# Mutating a minibinder against an HxlR family regulator

The target is an HxlR family transcriptional regulator from Pseudomonadota. The binding site spans helical segments rich in lysine and arginine, neighbouring strands, and a proline-containing loop.

Target sequence: MEPGSIDTDWREDCAPRRTMEIFATKWTSMILHTLHAQHGGAARNGVLLRSLPGISKKMLVQTLREMEDSGLIDRHVESTVPPAVEYSLTPLGRRFVDLVETVYAWGRANADALDQLQARATSRRNR

Starting minibinder, 91 residues: MDAMEEFLANEEFAMTALREALKYYDENAEYIEEMVEAFIRALEAFKRGEDLDKAIDRERERLAREYGGDAAYSFEDLVMLAFEYAEKKAQ

This is the structural model for those sequences.
């Protein structure tokens, strides 16, 4: 794409659409943030589980596999006794952390607008 | 139940997942028998209708009280390895 032009062709597999997949569940962005903010970019799966109140073990396993398949994290087995599975941010994962932090900052700056969205959604369900 | 939970509801499949997870452990690793017994108790509770995550958490807490935090963490690792296997096989 040349500088200054805008790609107006949308496809199911385009880069903007693939970027938005990180928000398909709240857990992907939360895992990225948690790895970066609390664990220096890497954590054992049990540490992640305890760092994410409300996530089920099955949801964590599924989300981590999807993130690994997407190239956001790397999985490896530590050579400790007992062994442990550790996940670490890739360079791509770190770039996505920057995106997540931008979205979080926007959310904080626009909390009143987000409250209006929630109020409207609740009102529609109660009708 | 999701596909992973359906896999683990089958006794033979669940024991296979446990055996595969145990391959990551040295035969001299501490608390192996206690962790295996805890996993089996959690699976039995799950088959009786208890939520699997709740059953696992109860066993983790019991191991923490009886053997300490290291045993509880090791149990969580074992469970996650077994769940990874089950998730792969359920695909």
């Amino acid at each position: 794409m040349e500088p200054g032009s805008i790609d107006t062709d949308w496809r199911e597999d385009c880069a903007p659409r693939r970027t938005m997949e990180i928000f398909a569940t709240k857990w992907t962005s939360m895992i990225l943030h948690t790895l970066h903010a609390q664990h220096g970019g890497a954590a054992r799966n049990g540490v992640l589980l305890r760092s994410l109140p409300g996530i089920s073990k099955k949801m964590l396993v599924q989300t981590l596999r999807e993130m690994e398949d997407s190239g956001l994290i790397d999985r490896h087995v530590e050579s400790t006794v007992p062994p442990a599975v550790e996940y670490s941010l890739t360079p791509l994962g770190r770039r996505f952390v920057d995106l997540v932090e931008t979205v979080y900052a926007w959310g904080r700056a626009n909390a009143d607008a987000l409250d209006q969205l929630q109020a409207r959604a609740t009102s529609r369900r109660n009708r | 139940m999701d596909a992973m939970e359906e896999f683990l509801a089958n006794e033979e499949f669940a024991m296979t997942a446990l055996r595969e997870a145990l391959k990551y452990y040295d035969e001299n690793a501490e608390y192996i028998e206690e962790m295996v017994e805890a996993f089996i108790r959690a699976l039995e509770a799950f088959k009786r209708g208890e939520d699997l995550d709740k059953a696992i958490d109860r066993e983790r807490e019991r191991l923490a009280r009886e053997y300490g935090g290291d045993a509880a963490y090791s149990f969580e690792d074992l469970v996650m390895l077994a769940f990874e296997y089950a998730e792969k096989k359920a695909q």

The structures and binding effects described here are all computed rather than measured. Each variant is built on the running best and compared with it. Mutations always refer to the binder.

## E5G/Y25Q

Binder E5 packs against target K58 and forms a salt bridge with it, while binder Y25 rests on the target's P82 and P83. The double variant scores below the starting design and has no reliable pose. Losing either the charge pair or the ring-on-proline packing could be responsible.

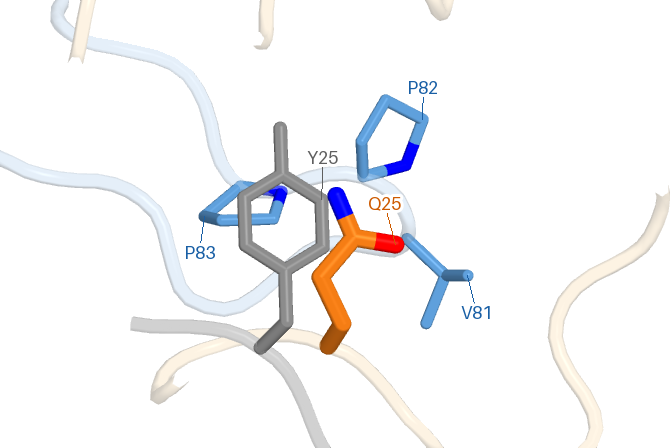
Y25Q beside target V81, P82 and P83, with the old side chain gray, the new one orange and target residues blue. Here and below, any dashes link polar atoms that lie close in one sampled model; some don't hold up in repeat predictions, and the text doesn't count them.

## S74D

Binder S74, in helix 5, lies against target P82. Aspartate is predicted to be tolerated, but with no gain it is not kept. D74 only grazes the proline, and binder Q91 picks up a contact with target R65. The serine's packing seems to matter little at this stage.

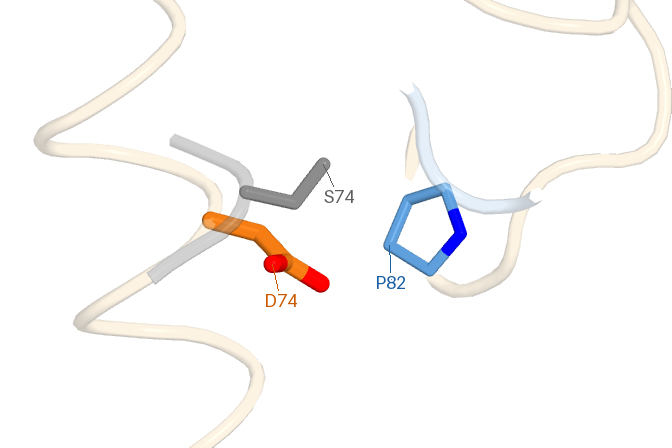
S74D next to target P82.

## Y24E

Binder Y24, in helix 2, packs against target V77 and P83. The glutamate variant ranks lower, and its placement on the target is uncertain. A charged, flexible side chain is probably a poor substitute for a ring against these nonpolar residues.

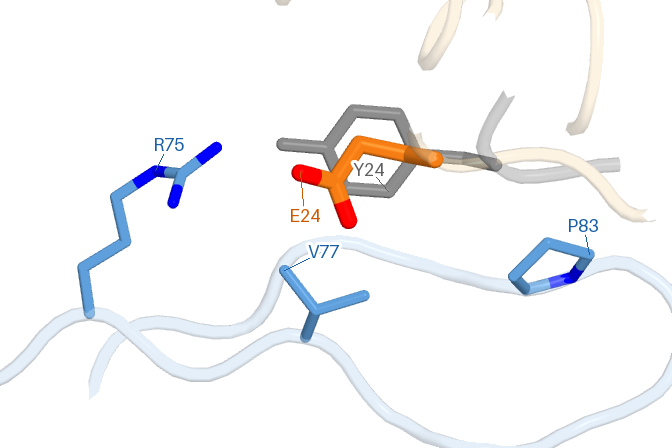
Y24E with target R75, V77 and P83.

## Y24N

The same tyrosine, lying on target V77 and P83, now becomes asparagine. This variant also scores below the running best, without a dependable pose. Since asparagine is neutral, charge alone is unlikely to explain both results; the tyrosine's size and shape probably matter.

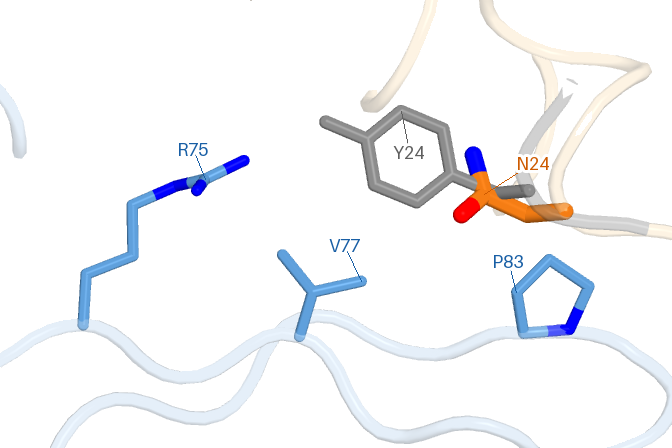
Y24N with target R75, V77 and P83.

## Y24E/D53N

Y24E, which removes the ring from target V77 and P83, is paired with a mutation in helix 4. There, binder D53 touches target S56 and K57, bonding to the lysine's backbone and pairing with its charge. The combination ranks far lower and yields no convincing complex. The drop exceeds that of Y24E alone, suggesting that the aspartate contributes something a neutral amide cannot.

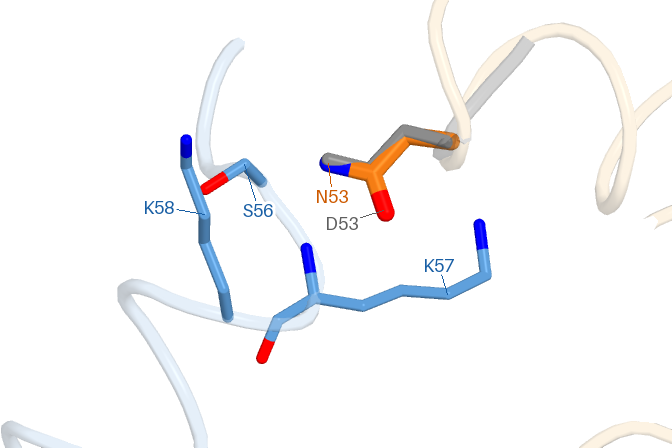
D53N, laid onto the earlier design's pose, with target S56, K57 and K58.

## Y73D

Binder Y73, in helix 5, leans on target R50. Aspartate here is predicted to be advantageous, and the variant becomes the running best. D73 forms a salt bridge with R50, which plausibly outweighs the loss of packing between binder D2 and target K58, and between binder Y25 and target P82.

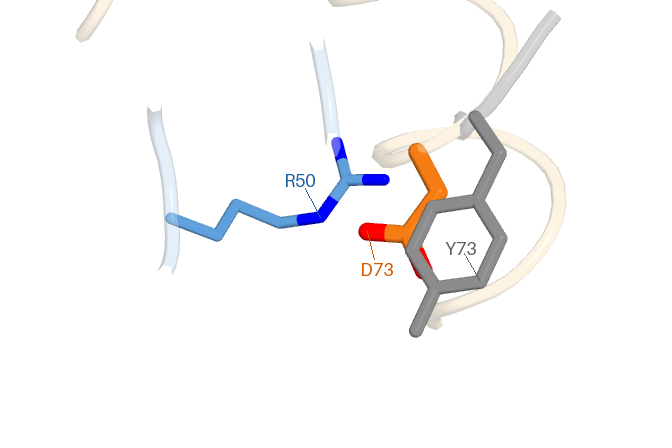
Y73D next to target R50.

## D53T

In the running best, binder D53 still contacts target S56 and K57 and accepts a hydrogen bond from the K57 backbone. Threonine scores far below it, with no trustworthy pose. Together with the asparagine variant, this suggests that polarity is not enough and that this spot favors a carboxylate.

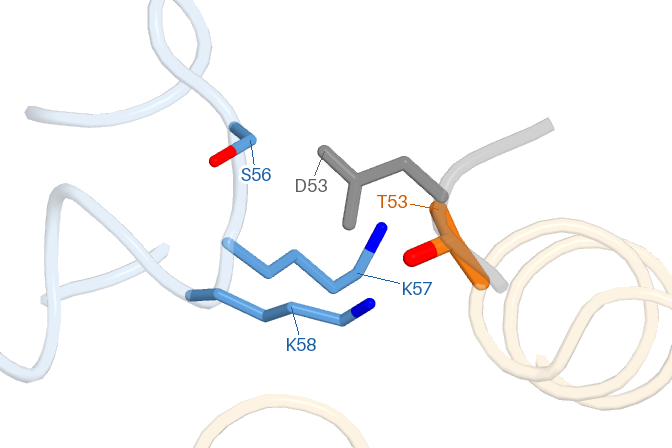
D53T with target S56, K57 and K58.

## M4R

Binder M4, in helix 1, packs along target K58. Arginine is predicted to be highly damaging. R4 still touches the lysine, and binder D2 and D77 gain contacts with target K58 and V85 respectively, but binder D53 loses target S56 and its bond to the K57 backbone. A positive charge beside the target's lysines may unsettle that part of the interface.

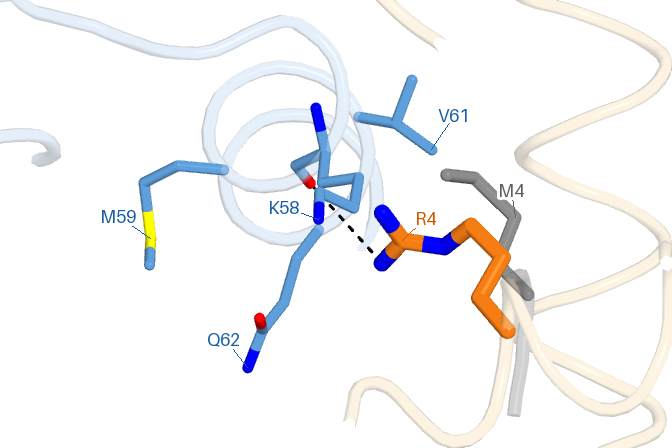
M4R with target K58, M59, V61 and Q62.

## E87R

Binder E87, late in helix 5, now lies against target V61 and Q62. Reversing its charge makes the variant rank lower. This happens even though R87 hydrogen-bonds to target Q62 and the K58 backbone, and binder D2 and D77 add contacts. Repulsion from nearby target R65 and lost packing on V61 are possible costs.

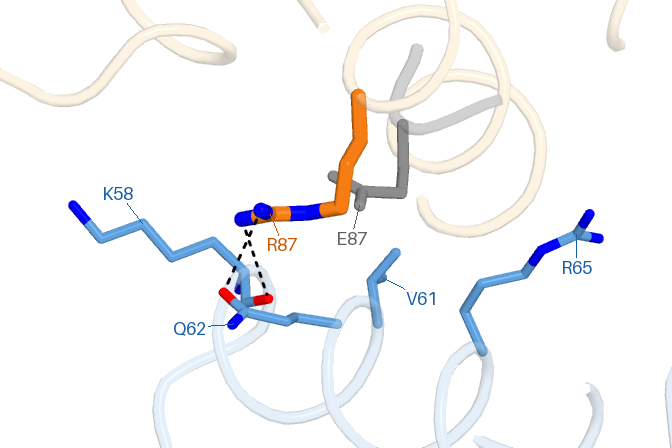
E87R with target K58, V61, Q62 and R65.

## E84P

Binder E84 forms a salt bridge with target R75 and a hydrogen bond with target Y87. The proline variant scores far below the running best and cannot be placed with confidence. Proline lacks the backbone NH that a helix needs, so it may distort helix 5 as well as removing those contacts.

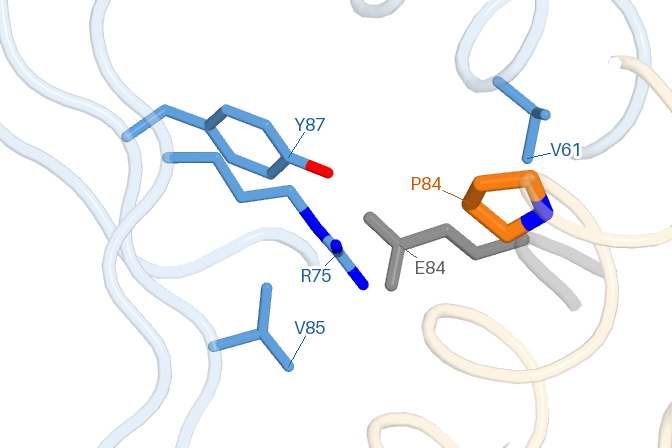
E84P with target V61, R75, V85 and Y87.

## E87D

Binder E87, on target V61 and Q62, is shortened by one carbon while keeping its charge. The variant ranks higher and becomes the running best. D87 packs against target V61 and R65 and forms a salt bridge with the arginine. Binder Q91 also hydrogen-bonds to R65, and binder D2 returns to target K58. Better engagement of R65 is a likely reason, consistent with the poorer result for arginine here.

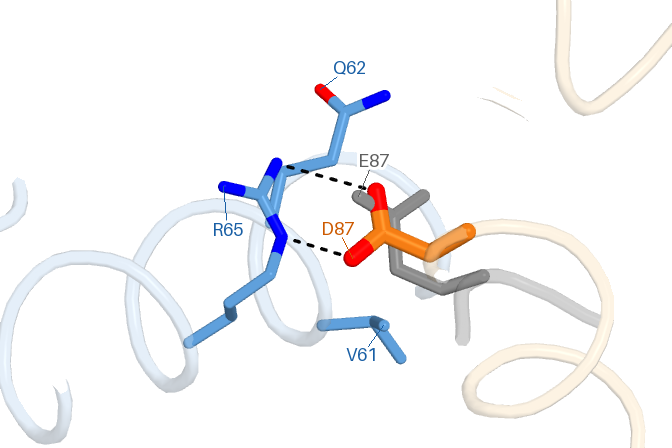
E87D with target V61, Q62 and R65.

## L81M

Binder L81 rests on V85, in one of the target's strands. Methionine scores level with it, so leucine stays. M81 makes the same contact, suggesting that either nonpolar side chain can cover the valine.

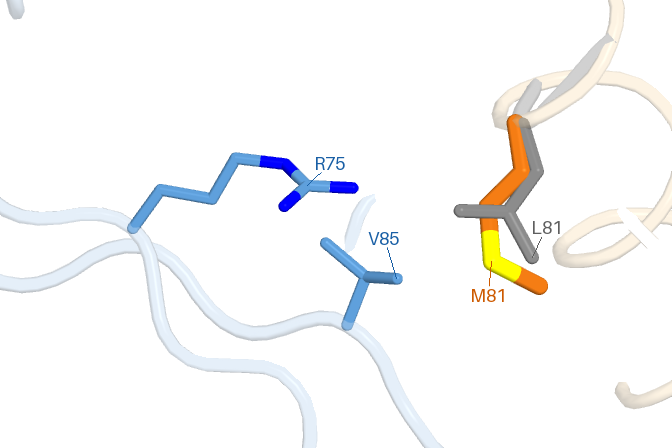
L81M with target R75 and V85.

## E84L

Binder E84 now touches target V61 as well as bonding to target R75 and Y87. Leucine is predicted to be advantageous and is carried forward. L84 gives up the polar bonds and packs against target V61 and R65. Unlike proline, it suits a helix, and it offers the valine a nonpolar partner.

The pose also shifts. Binder D26 forms a backbone hydrogen bond with target S79, and binder A29 and E30 settle on target P83 and V81 respectively. Binder D53 loses its salt bridge to target K57, and binder D87 leaves target V61. The gain may therefore owe as much to the new loop contacts as to the leucine's own packing.

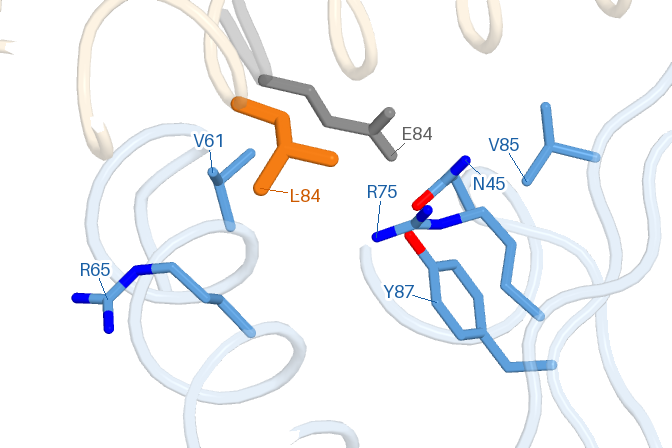
E84L with target V61, R65, R75 and Y87 among the surrounding residues.

## Y24W

Binder Y24, packed on target V77, is exchanged for a larger aromatic. Tryptophan ranks far lower. W24 keeps the valine contact, but binder D26, A29 and E30 lose their contacts with the target loop. The bulkier ring may hold the two loops apart. With glutamate and asparagine also faring poorly, the position appears to need a close fit to tyrosine.

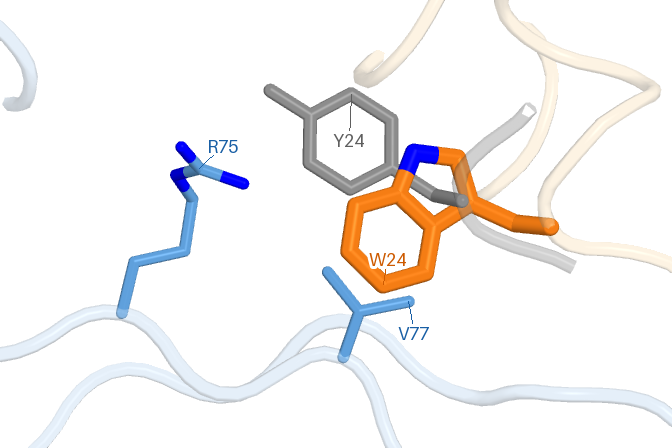
Y24W with target R75 and V77.

## S74N

In the current pose, binder S74 packs on target P83 and hydrogen-bonds to its backbone. Asparagine is predicted to be severely damaging. N74 touches target P82 instead, and the loop contacts of binder D26, A29 and E30 disappear, despite new contacts from binder D2 and Y24. The similarly sized aspartate was tolerated before this arrangement formed, so the serine probably became important as the pose changed.

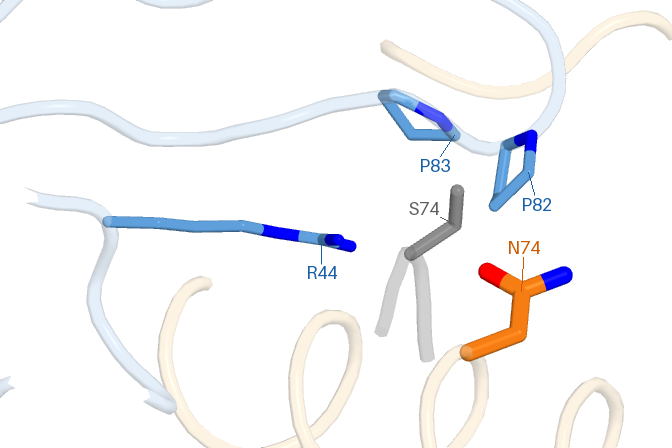
S74N with target R44, P82 and P83.

## M4F/I56V

Binder M4 packs against target K58, and binder I56 against target K57. The double variant scores above the running best and replaces it. F4 and V56 keep the same partners, and binder D53 regains its salt bridge with K57. The ring may suit the lysine's carbon chain, or the smaller valine may leave room for the charge pair; neither mutation is tested alone.

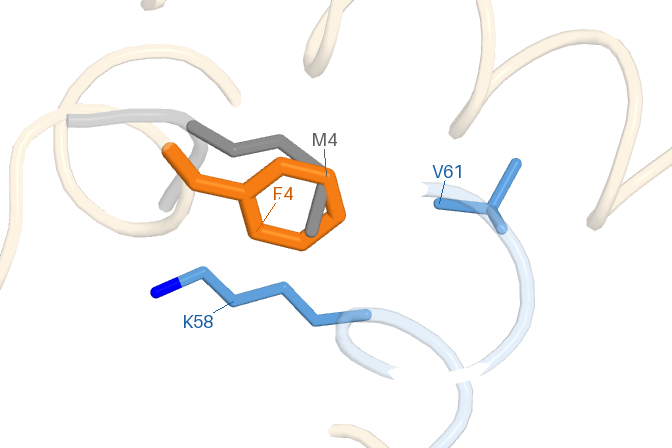
M4F with target K58 and V61.

## E76I/D87E

Binder E76 touches target L49 and forms a salt bridge with target R50. Binder D87 lies on target V61, Q62 and R65, pairing with the arginine. The combination is predicted to be tolerated but brings no gain and is not kept.

I76 packs on target N45, binder D73 takes over the pairing with R50, and E87 preserves the bridge to R65. Binder Y25 and D26 lose contacts with target V77 and S79, while binder R60 moves away from the like-charged R50. Gains and losses may cancel, so this says little about either mutation alone.

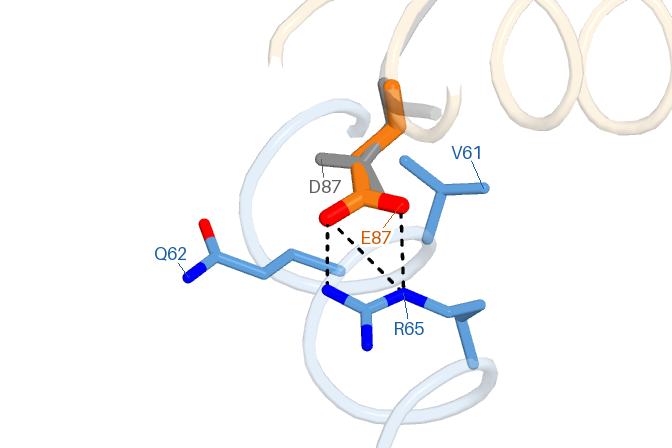
D87E with target V61, Q62 and R65.

## S74R

Binder S74, still hydrogen-bonded to the backbone of target P83, becomes arginine. The variant ranks lower. R74 shifts to target P82, and binder Y25, D26 and A29 lose contacts with target V77, S79 and P83 respectively. Binder D73 pairs with target R50 and binder L84 reaches target R75, apparently without compensating. As with asparagine, the larger side chain seems to disturb the fit against the loop.

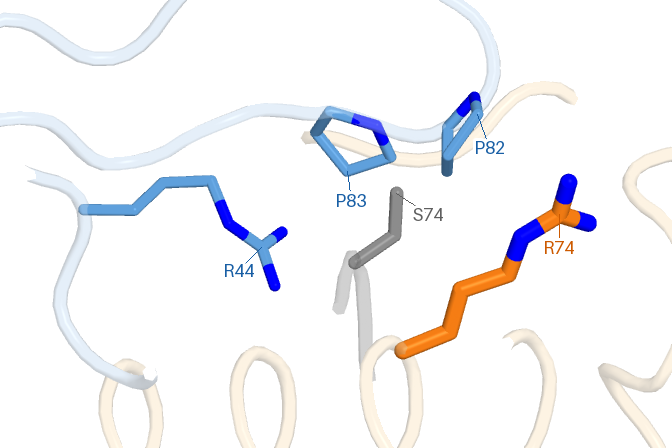
S74R with target R44, P82 and P83.

## The final design

The best design overall carries M4F/I56V/Y73D/E84L/E87D. It ranks far higher than the start, and its interface is predicted with confidence.

Final sequence: MDAFEEFLANEEFAMTALREALKYYDENAEYIEEMVEAFIRALEAFKRGEDLDKAVDRERERLAREYGGDAADSFEDLVMLAFLYADKKAQ

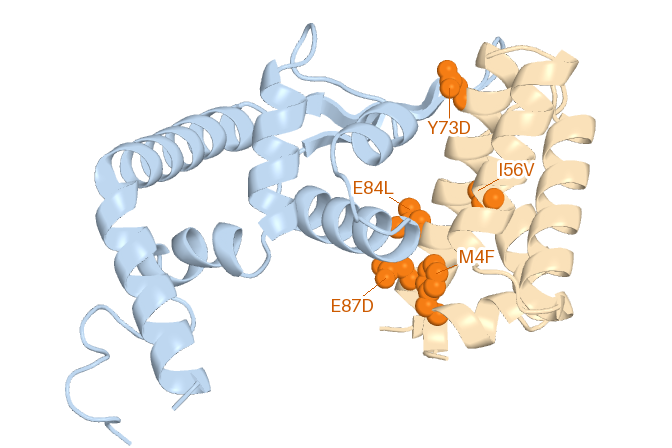
The final complex, with the target pale blue, the binder pale orange and side chains that differ from the start as orange spheres.

## What the predictions favor against this target

The predictions favor acidic side chains facing the target's positive charges. In the final model, binder D53 and D57 pair with target K57, D2 with K58, D77 with R44, E76 with R50, and D87 with R65. D53 has the strongest support from the variants. Aspartate is also favored over tyrosine at binder position 73, although its salt bridge is absent from the final model.

Between these charges, the preference is for nonpolar packing. Binder M80, L81, F83 and L84 cover a patch that includes target L60, V61 and V85, while binder F4 and V56 lie along target K58 and K57. At binder position 84, leucine is preferred even to a salt-bridging glutamate.

The target's S79 to P83 loop appears to need a close fit. Tyrosine at binder position 24 and the small, hydrogen-bonding serine at 74 seem to let binder residues 25 to 30 settle against it.

The predictions argue against arginine at binder positions 4 and 87, proline within helix 5, neutralizing D53, replacing Y24 with polar or bulkier residues, and enlarging S74 once the loop contacts have formed.